The target is a DUF1697 domain-containing protein from Hyphomicrobiales.

Target sequence: MAAYVALIRAIGPVTHAKMKMAALRDACAAAGLDDVSTIGNTGNIILRSGLTLAAVRKLVQGAVDGFGLGPANEVFVVKPKDMAVVVTANPFPEVAAQRPHELGVCSFHKAPDWTPLEGWDGPELLAMVGAQLIVAYPKGISTTKLNIEKRLGARMTQRNWTVFAGLAGKGAALAKA

Starting binder sequence: DEIKKEFLEFIYYYFYDDKDFIKLLKKLGGAYDYFYDYYMDFTQAVKNGNDISEEEIKEEFKGTKELFKKLKKKLEKQ

Predicted complex (target, then binder):
């Protein structure tokens, strides 16, 4: 039995109304996933399973798909151990301490080729840790010229540092239980 | 793209320019953090554009405006 954190991409108010977190938790449990809990309203799931990460992702995606959502609501699965590596690395510690909501962590299905991000000359600061990209947005994400998915050719979902670190801790706690 | 621009400008206003809304939102504690998740994750998906239709963006924009309006009204009663 291993612990996993599932992150659902692009949950807005209308999408949340179509897929309540309690109903999603129940759908995941019905699919055979264990100790399922949801954290917040933006599609964060902590669970246990004896299955592989890929199999867990397919089961969670199947549960999400049962709510009639679109392709934007793609499921990403990360191991608490890999999240803890990001949090421990803490590549932008001043931003993490003082402005954690300006610090995003992007999770991918697998580490993409980072080459297209080399030489990025915008105001954003970038760091890579395993399969995660950490971005500091000094002017906010709504004004950024950085289109991460387009530039990398890879799909991702992003959480702010506070939420990501909290999920890492809760996932590690579940792994020990 | 005009609706994407309007949405992004609306979100920027509430997270950076509306000091009263930010102060009220901070009273929510943990909910404040999850509004920043919405800001980061959904806004980036809108910017990417390929898998969210213009109709879906319009619906989520309307829903977001209604949510912020209800939230601001609720927080002002506290």
């Amino acid at each position: 039995m291993a612990a996993y954190v599932a992150l659902i991409r692009a949950i807005g108010p209308v999408t949340h109304a179509k897929m309540k977190m309690a109903a999603l938790r129940d759908a995941c449990a019905a699919a055979g996933l264990d100790d399922v809990s949801t954290i917040g309203n933006t599609g964060n799931i902590i669970l246990r399973s004896g299955l592989t990460l890929a199999a867990v992702r397919k089961l969670v995606q199947g549960a999400v798909d049962g709510f009639g959502l679109g392709p934007a609501n793609e499921v990403f699965v990360v191991k608490p151990k890999d999240m803890a590596v990001v949090v421990t690395a803490n590549p932008f510690p001043e931003v993490a301490a003082q402005r954690p909501h300006e610090l995003g962590v992007c999770s991918f299905h697998k580490a993409p080729d980072w080459t297209p991000l080399e030489g990025w000359d915008g105001p954003e600061l970038l760091a890579m840790v395993g399969a995660q990209l950490i971005v500091a947005y000094p002017k906010g994400i709504s004004t950024t010229k950085l289109n991460i998915e387009k530039r990398l050719g890879a799909r991702m979902t992003q959480r702010n540092w506070t939420v990501f670190a909290g999920l890492a801790g809760k996932g590690a706690a579940l792994a020990k239980a | 793209d005009e609706i994407k621009k309007e949405f992004l400008e609306f979100i920027y206003y509430y997270f950076y320019d509306d000091k009263d809304f930010i102060k009220l939102l901070k009273k929510l504690g943990g909910a404040y953090d999850y509004f920043y998740d919405y800001y980061m994750d959904f806004t980036q998906a809108v910017k990417n554009g390929n898998d969210i239709s213009e109709e879906e963006i319009k619906e989520e924009f309307k829903g977001t405006k209604e949510l912020f309006k209800k939230l601001k009204k609720k927080l002002e009663k506290q």

All structures and binding outcomes described here were computed by a predictive model, not measured.

Trial 1 put arginine in place of the binder's Leu8, which grazed target Ser142, and lysine in place of Leu67, which rested on target Pro13. With these substitutions, predicted binding was far lower, and the starting design remained the running best. No reliable pose emerged. Charged side chains may have suited these leucine sites poorly, though either substitution could have been responsible.

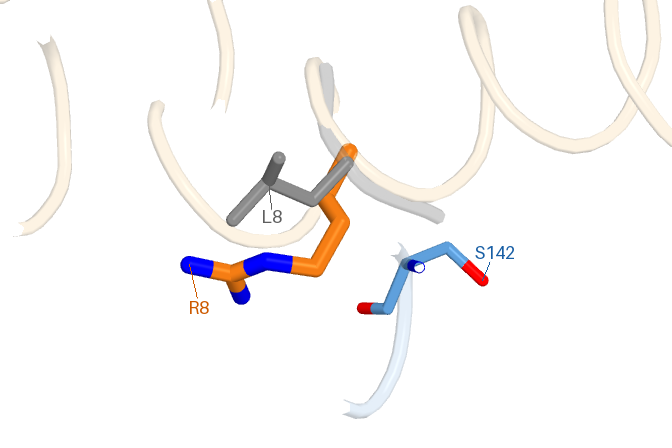
Arginine in place of Leu8 near target Ser142, with the old side chain gray, the new one orange and target residues blue. The close-ups each come from a single predicted structure, whose polar contacts are dashed; the text goes by what most predictions agree on, which may be fewer bonds.

Trial 2 put glutamine in place of Asp41 and serine in place of Gln44. Asp41 had formed a salt bridge with target Arg159 and hydrogen bonds with Ala10, Thr157 and Gln158, while Gln44 lay against target Ile141 and Met156. Owing to the pair, the modelled complex strengthened, and this became the running best. Gln41 hydrogen-bonded to the backbone of target Ile11 and Thr42, and Ser44 to target Gln158. Glutamine can both donate and accept hydrogen bonds, which may have suited the backbone there, but its share of the gain was not isolated.

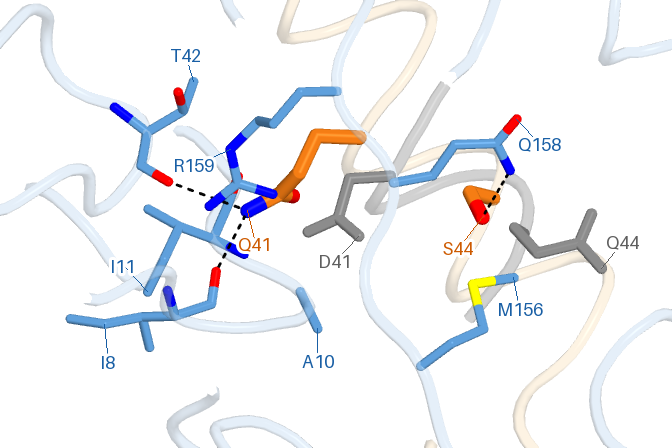
Glutamine in place of Asp41 and serine in place of Gln44, with target Ala10, Ile11, Thr42, Gln158 and Arg159.

Trial 3 tried glutamate in place of Lys47, which hydrogen-bonded to the backbone of target Ser142 and Thr144, and threonine in place of Glu59, which brushed target Val14 and Lys18. When these entered the running best, predicted binding declined sharply, and both were dropped. The binder could not be placed with confidence. A negative charge may have been unwelcome beside the backbone oxygens that lysine had presumably engaged.

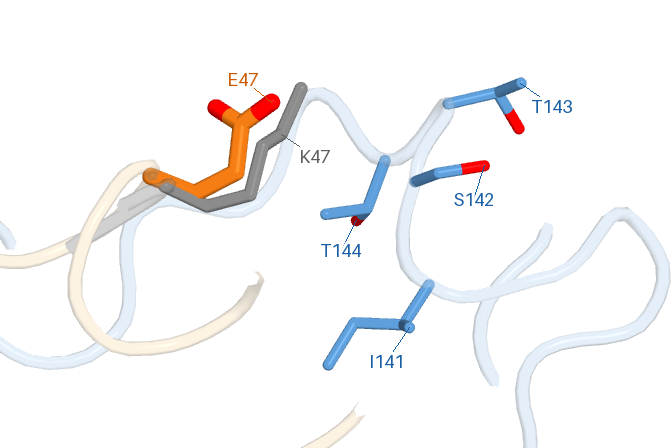
Glutamate in place of Lys47, beside target Ile141 through Thr144.

Trial 4 put serine in place of Tyr12, leucine in place of Tyr38 and serine in place of Glu60. On the target, Tyr12 had touched Thr143, Tyr38 had covered Gly12, Pro13 and Thr42, and Glu60 had hydrogen-bonded to Val14 and Thr15. Carrying these, the binder formed a far weaker predicted interaction than the running best, which stood. The pose shifted, Leu38 met target His101, and neither serine held a lasting contact. Shrinking these side chains together probably removed too much support.

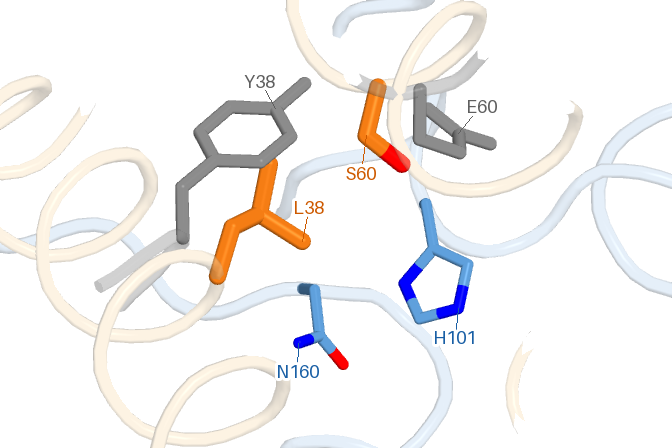
Leucine in place of Tyr38 and serine in place of Glu60, with target His101 and Asn160 and the earlier binder overlaid on the variant's pose.

Trial 5 put glutamate in place of Asp51, which formed salt bridges with target Arg9 and Arg155, and aspartate in place of Glu60, the partner of target Val14 and Thr15. The pair amounted to a large downgrade in predicted binding and was discarded. No dependable pose was found. Both charges were preserved, so side-chain reach probably mattered at one or both sites.

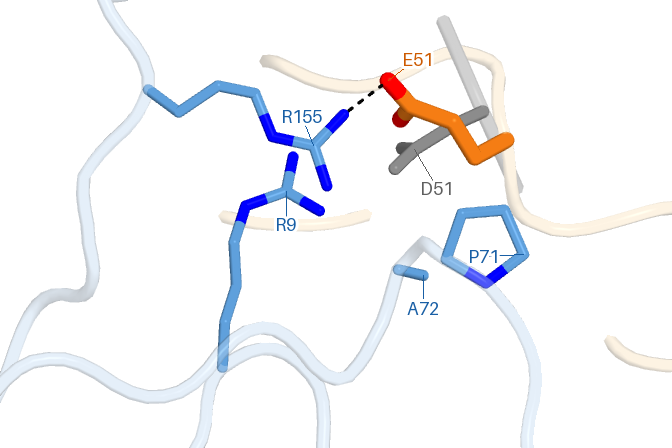
Glutamate in place of Asp51, with target Arg9, Pro71, Ala72 and Arg155.

Trial 6 put glycine in place of Asp37, which paired with target Arg159 and hydrogen-bonded to Thr42 and Asn160, and isoleucine in place of Lys47, the partner of the target's Ser142 and Thr144 backbone. For this variant, predicted binding was higher, and it became the running best. Gly37 made only glancing contact, while Ile47 nestled against target Ile141 and Thr144. Nonpolar packing plausibly replaced lysine's hydrogen bonds, something glutamate could not have offered, although removing Asp37 may also have helped.

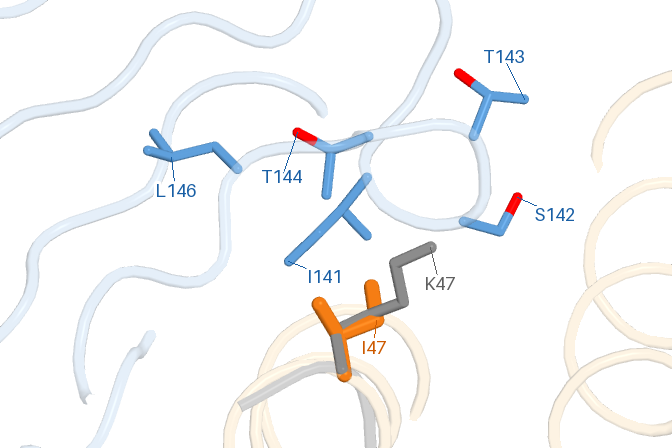
Isoleucine in place of Lys47, with target Ile141, Ser142, Thr144 and Leu146.

Trial 7 tried glutamine in place of Tyr34, which leaned on target Asn41, and tyrosine in place of Asn48, which hydrogen-bonded to the backbone of target Ile148 and Glu149. Owing to these substitutions, the modelled complex weakened, and neither was kept. Gln34 had no stable partner. Tyr48 spread over more surface and hydrogen-bonded to target Tyr137, but lost the backbone bonds. The extra packing apparently failed to offset the losses at the two sites.

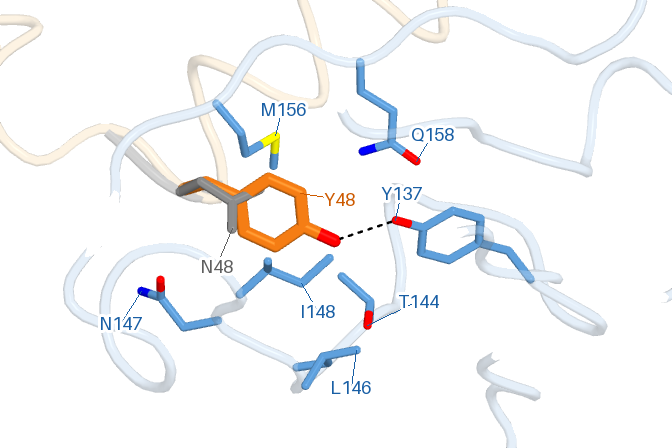
Tyrosine in place of Asn48, with target Tyr137, Thr144, Asn147, Ile148 and Met156.

Trial 8 put leucine in place of Tyr12, which touched target Thr143, and tryptophan in place of Tyr34, which touched target Asn41. When these were introduced, predicted binding declined, leaving the running best unchanged. Leu12 still met Thr143, but Trp34 only skimmed target Gly40. Greasier side chains may have been a poor match for these polar patches.

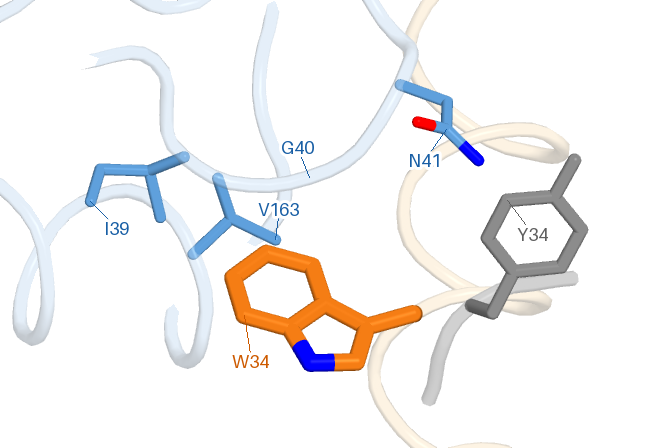
Tryptophan in place of Tyr34, with target Ile39, Gly40, Asn41 and Val163.

Trial 9 put lysine in place of Phe42, valine in place of Glu60 and lysine in place of Leu67. On the target, Phe42 had covered Ala10 through Gly12, Glu60 had bonded to Val14 and Thr15, and Leu67 had grazed Pro13. Carrying these, the binder was predicted to interact far more weakly than the running best, and they were dropped. No credible pose resulted. Putting charge against a nonpolar stretch while removing Glu60's hydrogen bonds probably undermined the grip on this region.

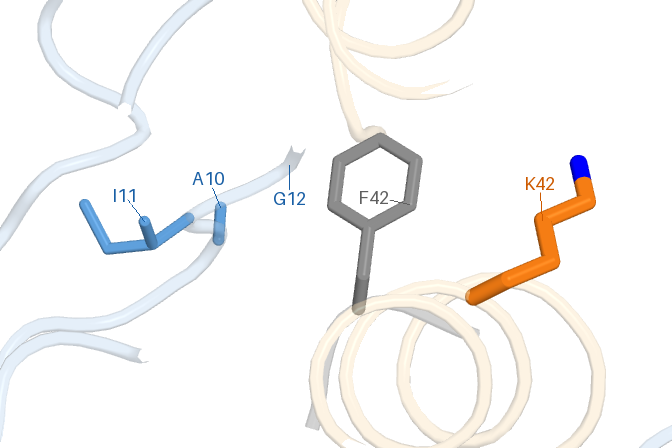
Lysine in place of Phe42 beside target Ala10, Ile11 and Gly12, with the variant overlaid on the earlier design's pose.

Trial 10 put valine in place of Ile11, histidine in place of Tyr12 and aspartate in place of Tyr34. The old residues had brushed target Ser142, touched Thr143 and leaned on Asn41, respectively. The set was an upgrade to predicted binding and became the running best. Val11 remained marginal, but His12 hydrogen-bonded to target Ser142, and Asp34 to target Asn41. These bonds, absent with the earlier replacements at either position, offered a likely explanation, though no substitution was tested alone.

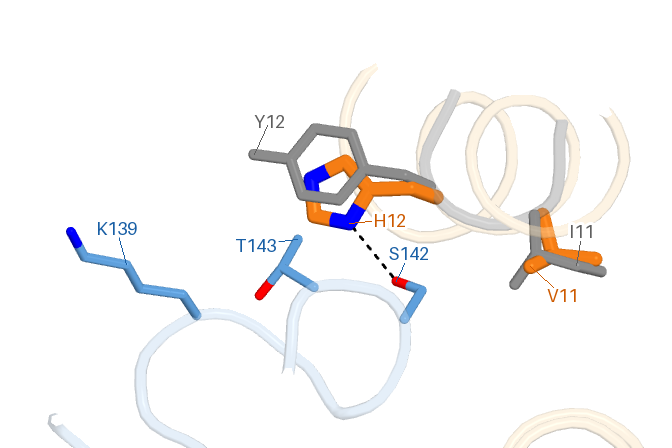
Histidine in place of Tyr12 and valine in place of Ile11, with target Lys139, Ser142 and Thr143.

Trial 11 tried histidine in place of Met40, tyrosine in place of Gln41 and tyrosine in place of Glu59. On the target, Met40 had nestled among Gly104, Tyr137, Ile141 and Gln158 through Asn160, Gln41 had hydrogen-bonded to Ile8 and Thr42, and Glu59 had paired with Lys18. For this combination, predicted binding was much lower, and the running best stood. His40 retained only target Ile141, Tyr41 turned toward target Asn160 and Val163, and Tyr59 met target Val14. Binder Tyr39 also lost its bonds to the target backbone. Rigid rings probably fitted this central site less well than flexible chains.

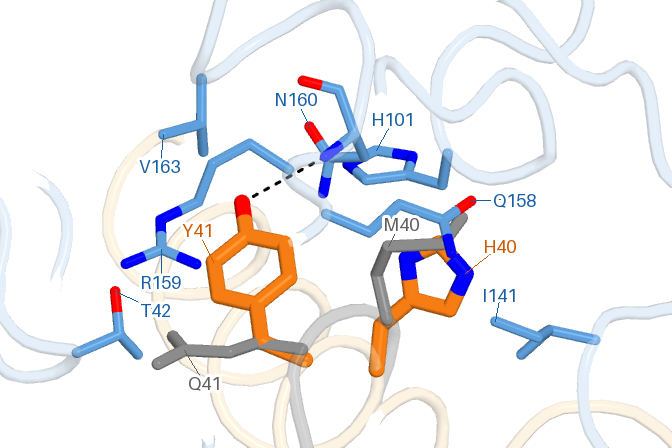
Tyrosine in place of Gln41 and histidine in place of Met40, with target Thr42, Ile141, Gln158 through Asn160 and Val163.

Trial 12 put glutamine in place of Gly30 and phenylalanine in place of Glu56, neither of which had a persistent target contact. With the pair, the modelled complex stayed about as strong as before, and the running best was retained. Gln30 found no partner, while Phe56 settled on target Ala10 and Ala72. Hydrogen bonds lost by binder Asp34 and Gln41 may have offset that packing.

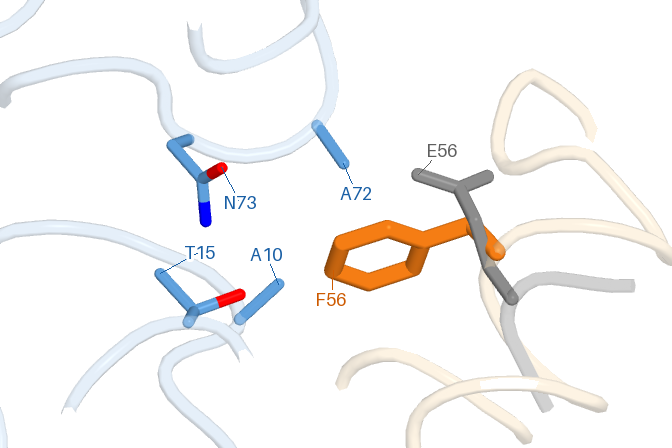
Phenylalanine in place of Glu56, with target Ala10, Thr15, Ala72 and Asn73.

Trial 13 put serine in place of Glu2 and, again, phenylalanine in place of Glu56; neither glutamate had engaged the target steadily. When these entered the running best, predicted binding improved, and both were carried forward. Ser2 made no lasting contact, and Phe56 again covered target Ala10 and Ala72, a nonpolar patch plausibly suited to its ring. Binder Gln41 now hydrogen-bonded to the backbone of target Ala10 and Ile11. The contacts did not clearly explain the difference from trial 12, so Phe56 alone could not be credited.

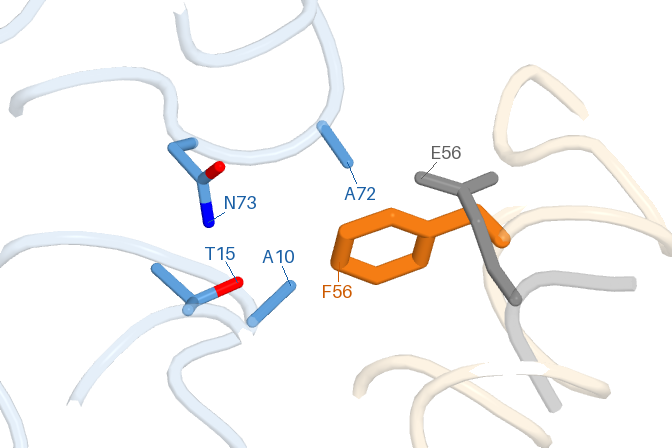
Phenylalanine in place of Glu56 in the Ser2 variant, with target Ala10, Thr15, Ala72 and Asn73.

Trial 14 put phenylalanine in place of Tyr38, which covered target Gly12 and Pro13, and serine in place of Asn48, which bonded to the backbone of target Ile148 and Glu149. Carrying these, the binder roughly matched the running best in predicted binding and did not replace it. Phe38 preserved the packing, suggesting that the hydroxyl was dispensable. Ser48, unlike Tyr48, kept the Ile148 backbone bond, which may have sufficed.

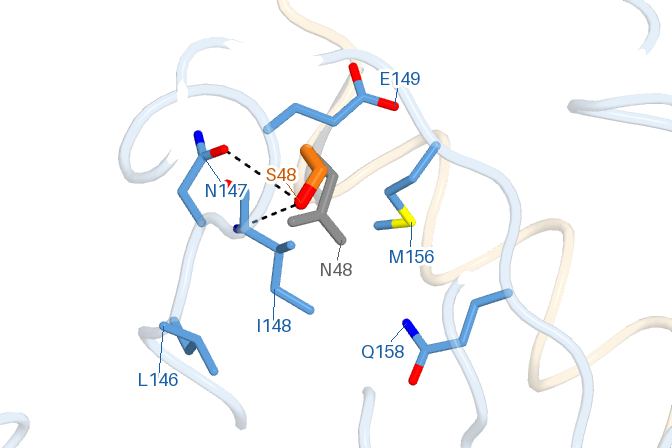
Serine in place of Asn48, with target Asn147, Ile148, Glu149 and Met156.

Trial 15 put phenylalanine in place of Tyr36, which lay against target His101, and aspartate in place of Met40, which filled the site around target Tyr137, Ile141 and Gln158. The pair was a downgrade to predicted binding and was not kept. Phe36 still met His101, but Asp40 reached only target Asn160, through a hydrogen bond. As with histidine, losing methionine's broad packing was the likelier cause.

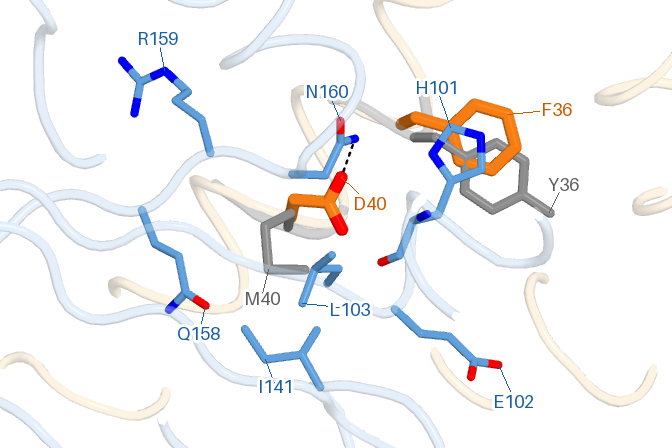
Aspartate in place of Met40 and phenylalanine in place of Tyr36, with target His101, Glu102, Ile141 and Gln158 through Asn160.

The overall best was the design from trial 13, combining the substitutions of trials 2, 6, 10 and 13. It was predicted to bind far better than the starting design, with a confidently modelled interface.

Final binder sequence: DSIKKEFLEFVHYYFYDDKDFIKLLKKLGGAYDDFYGYYMQFTSAVINGNDISEEFIKEEFKGTKELFKKLKKKLEKQ

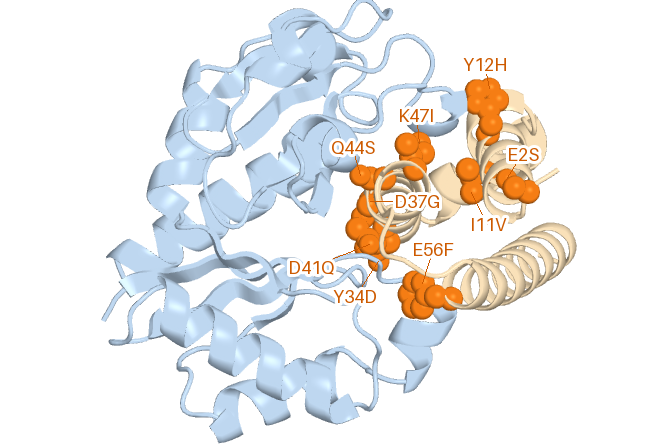
The whole final complex, with the target pale blue, the binder pale orange and side chains that differ from the start as orange spheres.

Although substitutions were always tested in groups, the predictions favored a consistent arrangement centered on the binder's third helix. Its nonpolar contacts came from a flexible methionine at 40 near target Tyr137 and Ile141, isoleucine at 47 against Ile141 and Thr144, and aromatic rings at 38 and 42 over target Ala10 through Pro13. Tyr39 bonded to the target's Ile141 and Ser142 backbone, and Phe56 added packing of less certain value.

Polar sites favored well-placed hydrogen-bonding groups: binder His12 at target Ser142, Asp34 at target Asn41, Gln41 at the target's Ala10 and Ile11 backbone, Ser44 at target Gln158, and asparagine or serine at 48 beside target Ile148. Binder Asp51 and Glu60 seemed worth preserving exactly, facing target Arg9 and the Val14–Thr15 backbone, respectively. The predictions disfavored combinations that put new charges at binder positions 8, 40, 42 or 67, an acid at 47, bulky rings at 41 or 48, or any tested replacement for Glu60.